# Mutating a minibinder against a DUF6504 protein

The target is a DUF6504 domain-containing protein from unclassified Bacillota.

Target sequence: MPRFIGKPAEVECSAGSTTPTAFAWNDTEMQVVKIVAEWQDFGFGGAHPIARTWRTRRHRNYYRILCSDGHTYEIYLDRGSGRREWHVYRQVD

Starting binder: GFDVDEFIKDVLKELKKFGIDEDFARKVFKEFKKEFGDDVSPNTLIDFVEEYFGEKFFYEVFIN

Here is the predicted structure of the unmutated complex.
């Protein structure tokens, strides 16, 4: 059963890349066993007033990761509007 | 800057148009603020809205 996490994360990457090798949020630490999938999300803001007041366009690099606890997580690097912030989005299983 | 309360107010207005009970929606965001705090990342709040209220609502409000 998927579980929303929605937390900023500290992520360790391979030298010279953005490929995750480990990550942590709150008191939880994970080692990457396998990157199962990788994709980008280039959301464009719509014309709706809410979208126009949200000042950052979505530009995210997603990773779906089998982790050391045996579970699969999705994390992303937020690259919108010059940001470089990692988040743990959810536990998939 | 990003104003969490203004964002929630605007989302509540759209949820009402989408047919979601207003009192229920306000309770949902009250519980969200208890769990995630007042100084929440915009990414967290937006992801919560998409996950909790569904992809259809999210696309009508944020993509269209």
């Amino acid at each position: 059963m998927p579980r929303f996490i929605g937390k900023p994360a500290e992520v360790e990457c391979s030298a010279g890349s953005t490929t995750p090798t480990a990550f942590a949020w709150n008191d939880t630490e994970m080692q990457v066993v396998k990157i199962v999938a990788e994709w980008q999300d280039f959301g464009f803001g719509g014309a709706h007033p809410i979208a126009r007041t949200w000042r950052t366009r979505r530009h995210r690099n997603y990773y779906r990761i089998l982790c050391s606890d045996g579970h699969t997580y999705e994390i992303y690097l937020d690259r919108g509007s010059g940001r470089r912030e990692w988040h743990v989005y959810r536990q998939v299983d | 800057g990003f104003d969490v309360d203004e964002f929630i107010k605007d989302v509540l207005k759209e949820l009402k148009k989408f047919g979601i009970d207003e009192d229920f929606a306000r309770k949902v965001f009250k519980e969200f603020k208890k769990e995630f705090g007042d100084d929440v990342s915009p990414n967290t709040l937006i992801d919560f809205v998409e996950e909790y209220f569904g992809e259809k609502f999210f696309y009508e409000v944020f993509i269209n």

Every structure and verdict on binding here comes from computation, not experiment.

## E14A and F58R

What happens with alanine in the binder's first helix and arginine in its fourth?

Prediction: The candidate scores below the starting design, which remains the incumbent. E14 originally hydrogen-bonds to target H48, and F58 lies against target R58. Alanine cannot make that bond and arginine may repel arginine, but the candidate has no reliable pose, so either could be responsible.

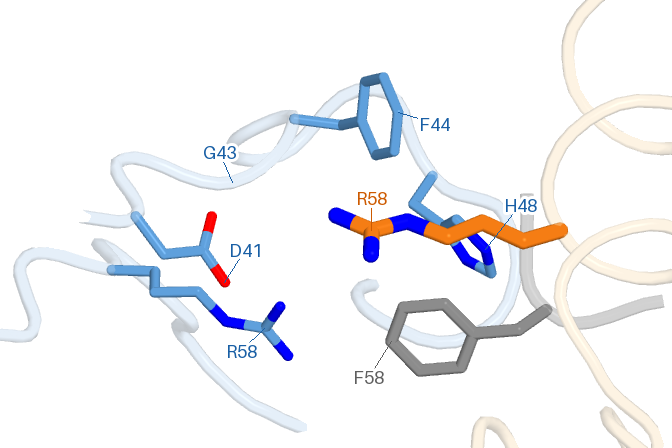
F58R near target F44, H48 and R58, with the old side chain gray, the new one orange and target residues blue. Dashes in these pictures mark polar contacts in a single prediction; the text follows the consensus of the predictions, so the two can differ.

## N43S and T44E

How do two polar substitutions early in helix 3 fare?

Prediction: They score below the incumbent. N43 hydrogen-bonds to target R60 and D78, and T44 to the backbone of target G6. Serine may be too short and glutamate too bulky, though the model cannot place this candidate with confidence.

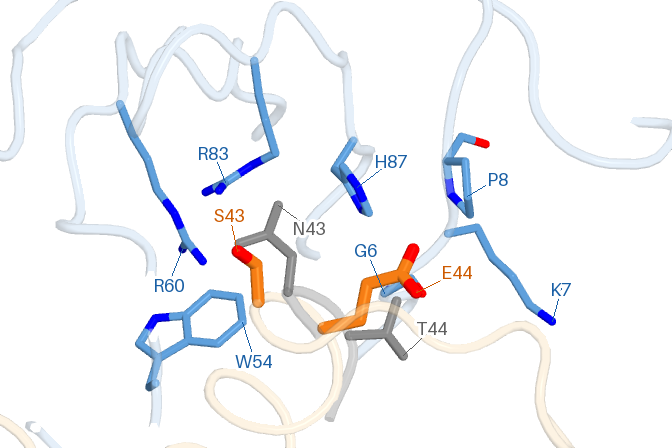
N43S and T44E, overlaid on the earlier pose, near target G6, R60 and H87.

## D47G and E60A

Can helices 3 and 4 each give up an acid?

Prediction: This pair scores below the incumbent, with an uncertain pose. D47 forms salt bridges with target R58 and R60 and hydrogen-bonds to target Y76, whereas E60 only grazes target H48. Glycine erases those bonds and can weaken a helix, making D47G the likelier, though unproven, cause.

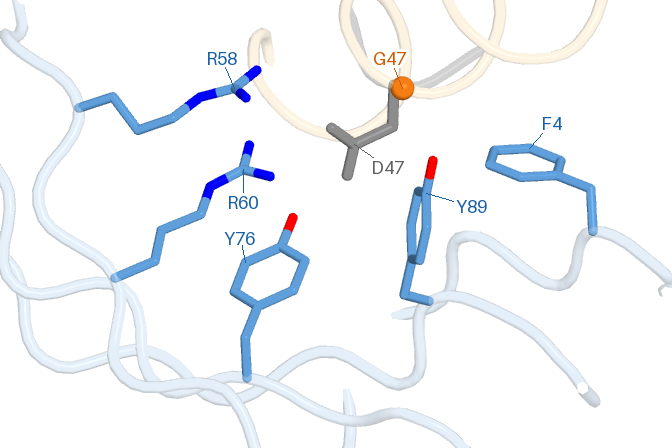
D47G, overlaid on the earlier pose, near target R58, R60 and Y76.

## E60Y

What does an aromatic ring do at binder position 60?

Prediction: The candidate scores level with the incumbent and is not kept. Glutamate hardly reaches target H48 and tyrosine finds no lasting partner, suggesting a peripheral position.

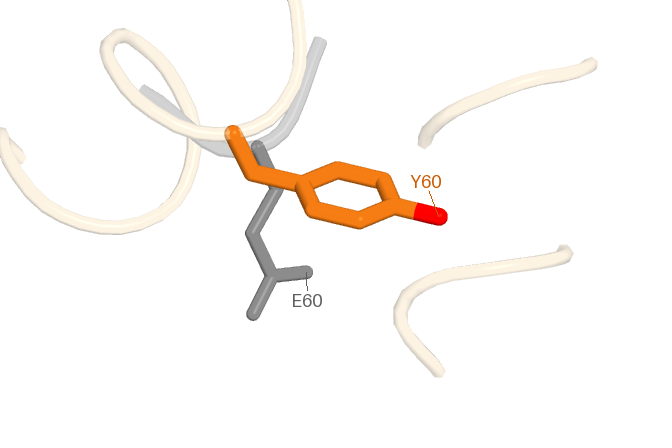
E60Y, with no target residue near enough to draw.

## L45A and E51V

How does helix 3 take two smaller, nonpolar side chains?

Prediction: The candidate scores far above the incumbent and replaces it. E51 touched target F4, hydrogen-bonded to Y89 and formed a salt bridge with R90. V51 nestles against those same residues, so this patch may prefer a compact hydrophobic group. Meanwhile, binder E6, F7 and D10 gain contacts with target W54. Position 45 makes no steady target contact before or after, but L45A could alter the binder's core, so the credit cannot be divided.

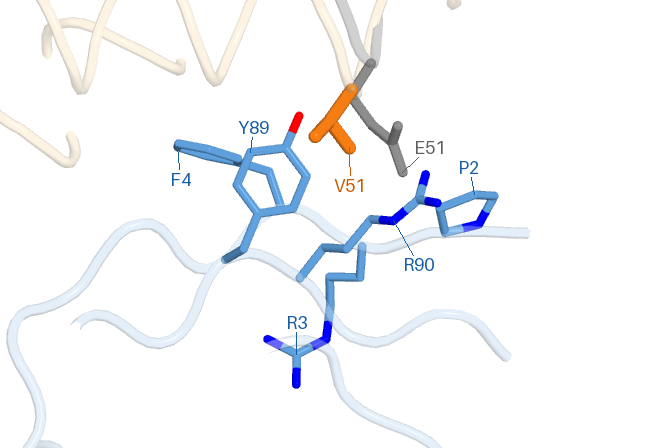
E51V beside target F4, Y89 and R90.

## F48Y

Does an added hydroxyl in helix 3 matter?

Prediction: F48Y scores below the incumbent. Either ring rests on target F4, and binder Y52 even gains a hydrogen bond to that residue's backbone. The contacts do not explain the drop, though partly burying a hydroxyl could be costly.

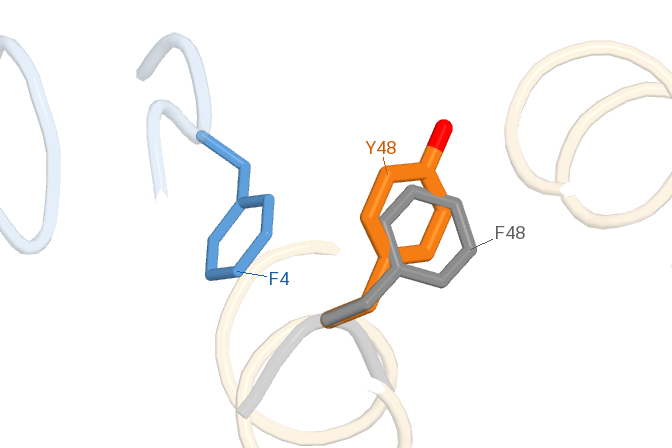
F48Y beside target F4.

## F7Y and D10I

What if helix 1 gains a hydroxyl and loses a charge?

Prediction: The two designs score about the same, and the incumbent stays. F7 touches target W54, while D10 hydrogen-bonds to it and touches target I50. Neither replacement holds a steady contact. The pose shifts, bringing binder F24, F32 and E35 against target M1, F4 and K7, respectively, which may offset the losses.

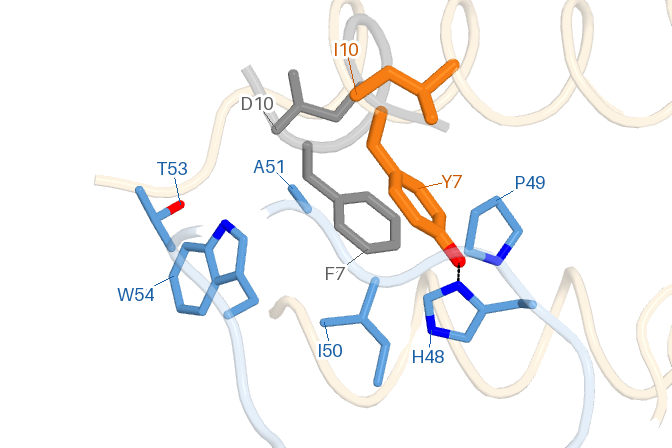
F7Y and D10I near target I50 and W54.

## F2W and F62W

How do larger rings fare near the binder's ends?

Prediction: The tryptophans score below the incumbent. W2 keeps the contact with target W54, and W62 reaches target H48 as well as I50. However, binder V61 leaves target I50, and binder N64 loses its backbone hydrogen bond to target A47. The extra bulk may displace neighbors.

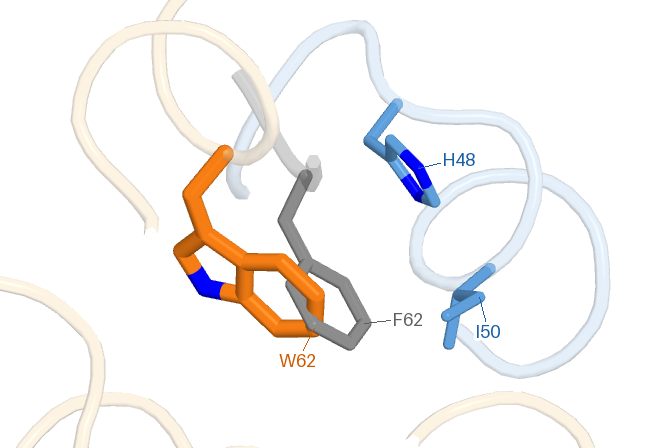
F62W near target H48 and I50, with the old binder overlaid on the new pose.

## F36D

What happens when an acid replaces a ring in helix 2?

Prediction: The score falls far below the incumbent's. F36 covers target F4 and K7, while aspartate offers only a salt bridge to K7. That charge pair apparently cannot replace the hydrophobic cover.

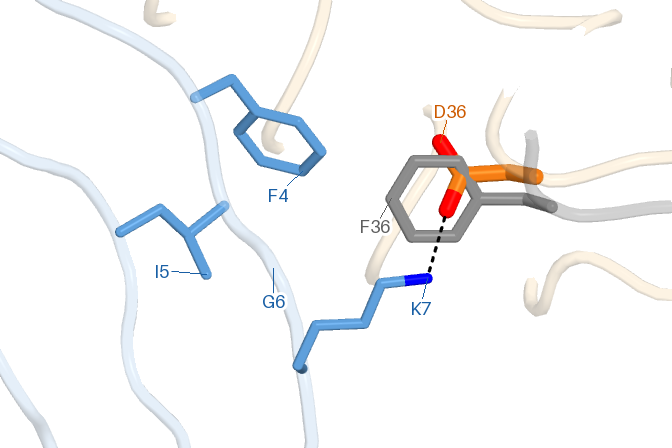
F36D near target F4 and K7.

## E22P and P42V

What comes of adding a proline to helix 2 and removing one from helix 3?

Prediction: The candidate scores above the incumbent and takes over. P42 had no steady target contact in the incumbent, whereas V42 reaches target T56. Position 22 stays out of the interface, though proline could stiffen the start of its helix. Either mutation may contribute.

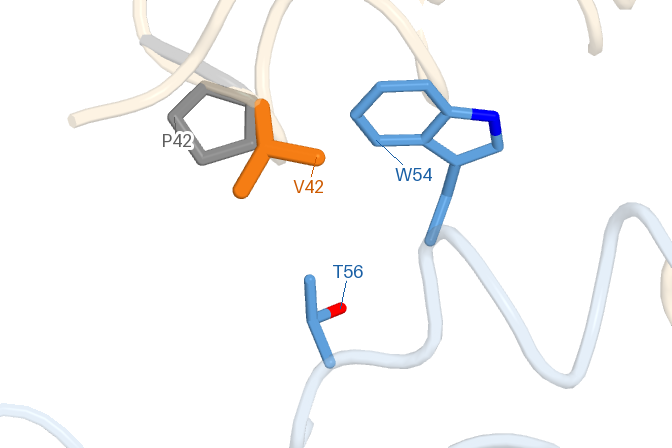
P42V near target W54 and T56.

## E50R

How does a charge reversal in helix 3 fare?

Prediction: E50R scores above the incumbent and is carried forward. This is surprising, since E50 had a salt bridge to target R58 and a hydrogen bond to target Y89, while arginine merely brushes Y89. Binder N43, however, now touches target T56 and hydrogen-bonds to target R58, so the benefit may be indirect.

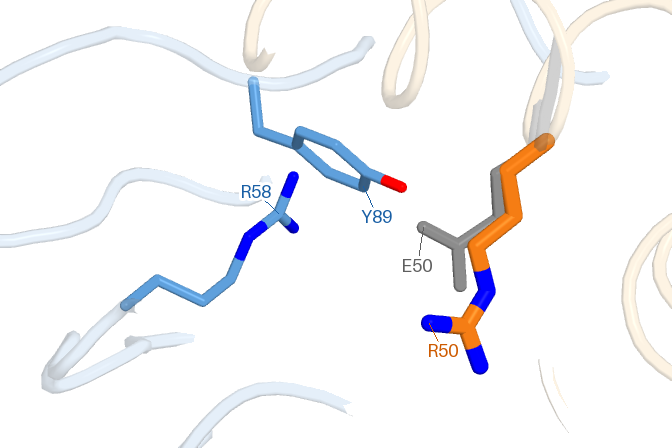
E50R near target R58 and Y89.

## I46F and V61L

What do different hydrophobic shapes do in helices 3 and 4?

Prediction: Together they score far below the incumbent. I46 sits against target F44, but phenylalanine meets target W54 and T56 instead, and binder N43 loses its hold on T56. L61 keeps the contact with target I50 and adds H48. Losing the fit against F44 is a plausible cause, although the mutations are not separated.

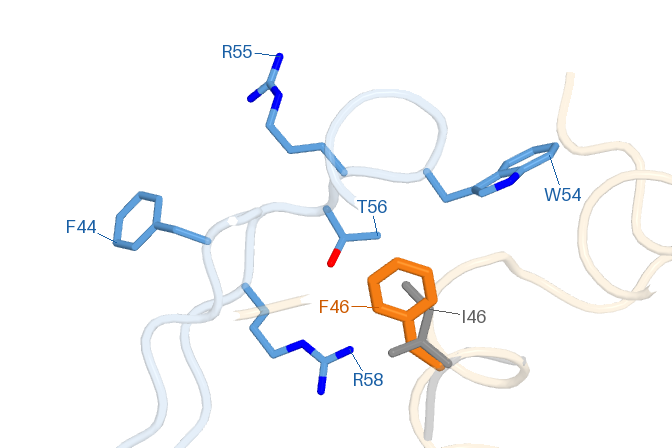
I46F among target F44, W54 and T56.

## I46Q

Can a polar side chain serve at binder position 46?

Prediction: Glutamine scores far below the incumbent. It hydrogen-bonds to target R60 and the backbone of W54 and T56, yet gives up target F44. Binder N43 again leaves T56, and E35 loses its salt bridge to target K7. As with phenylalanine, new contacts seem unable to replace isoleucine's fit.

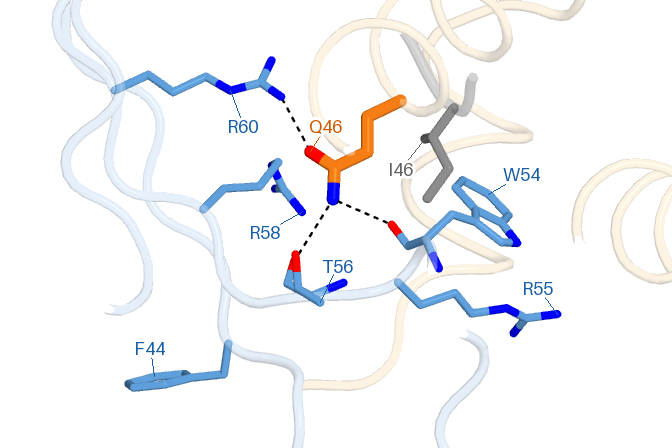
I46Q among target F44, W54, T56 and R60.

## I46Q and E60Y

What if that glutamine is paired with tyrosine in helix 4?

Prediction: The combination also scores far below the incumbent. Y60 now leans on target H48 and Q46 hydrogen-bonds to target W54 and T56, but binder positions 46 and 58 both lose target F44. Given its result alone, I46Q probably drives the drop.

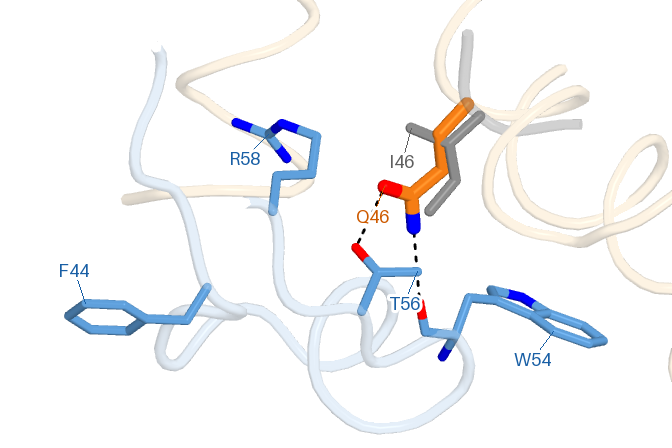
I46Q in the paired candidate, near target F44, W54 and T56.

## E35K

How does helix 2 respond to a charge reversal?

Prediction: E35K scores far below the incumbent. E35 lies along target K7 and forms a salt bridge with it. Lysine loses that pairing and sits near target R3, probably turning attraction into repulsion.

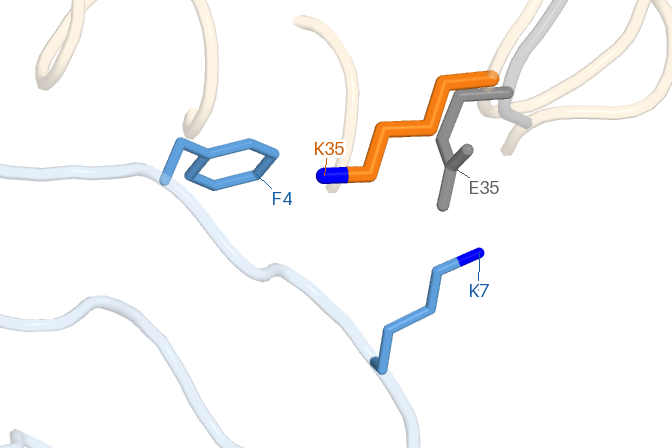
E35K near target F4 and K7.

## E6P

What does proline do early in helix 1?

Prediction: It scores below the incumbent. Both glutamate and proline touch target W54, so the contacts leave the result unexplained. Proline may strain the helix here.

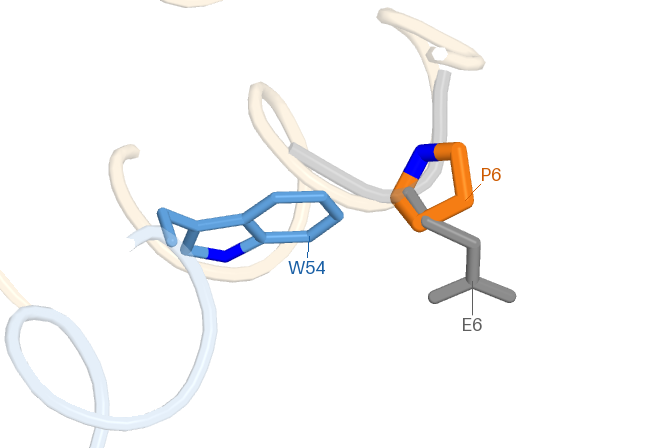
E6P beside target W54.

## The resulting design

The best design overall is the E50R candidate, which also carries L45A, E51V, E22P and P42V. It scores far above the start, with a confidently predicted interface, although V42 no longer holds its contact with target T56.

Final binder: GFDVDEFIKDVLKELKKFGIDPDFARKVFKEFKKEFGDDVSVNTAIDFVRVYFGEKFFYEVFIN

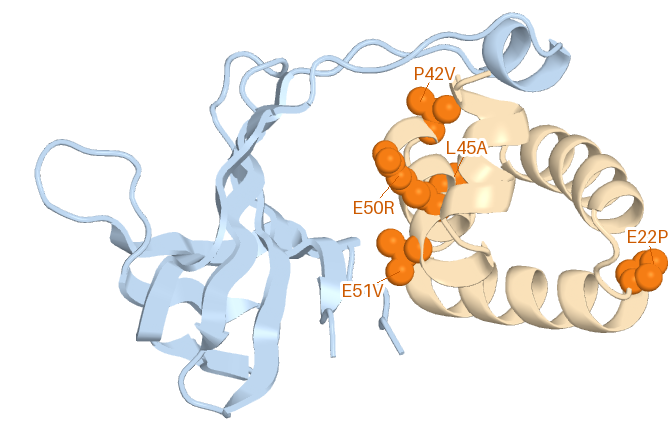
The whole final complex, with the target pale blue, the binder pale orange and side chains that differ from the start as orange spheres.

## What this target wants

The predictions favor hydrophobic cover on the target's exposed rings. Binder F36, F48 and V51 surround target F4, with valine also meeting Y89 and R90. Binder I46, F58, F62 and I63 gather on target F44, where isoleucine is preferred at 46 over the alternatives tried. Binder F2 and F7 meet target W54, and V61 and F62 cover target I50, although the contact from F7 appears negotiable.

Acids are favored in specific places: binder E35 opposite target K7 and, on less direct evidence, D47 against target R58 and R60. Polar N43 and E14 supply hydrogen bonds to target T56 and H48, respectively, though neither is tested alone. Position 50 does better with arginine than with a salt-bridging glutamate.

The predictions argue against a positive charge at binder position 35, an acid at 36, tyrosine at 48, proline at 6 and paired tryptophans at 2 and 62. Above all, they discourage trading the close hydrophobic fit on target F4 or F44 for extra polar bonds.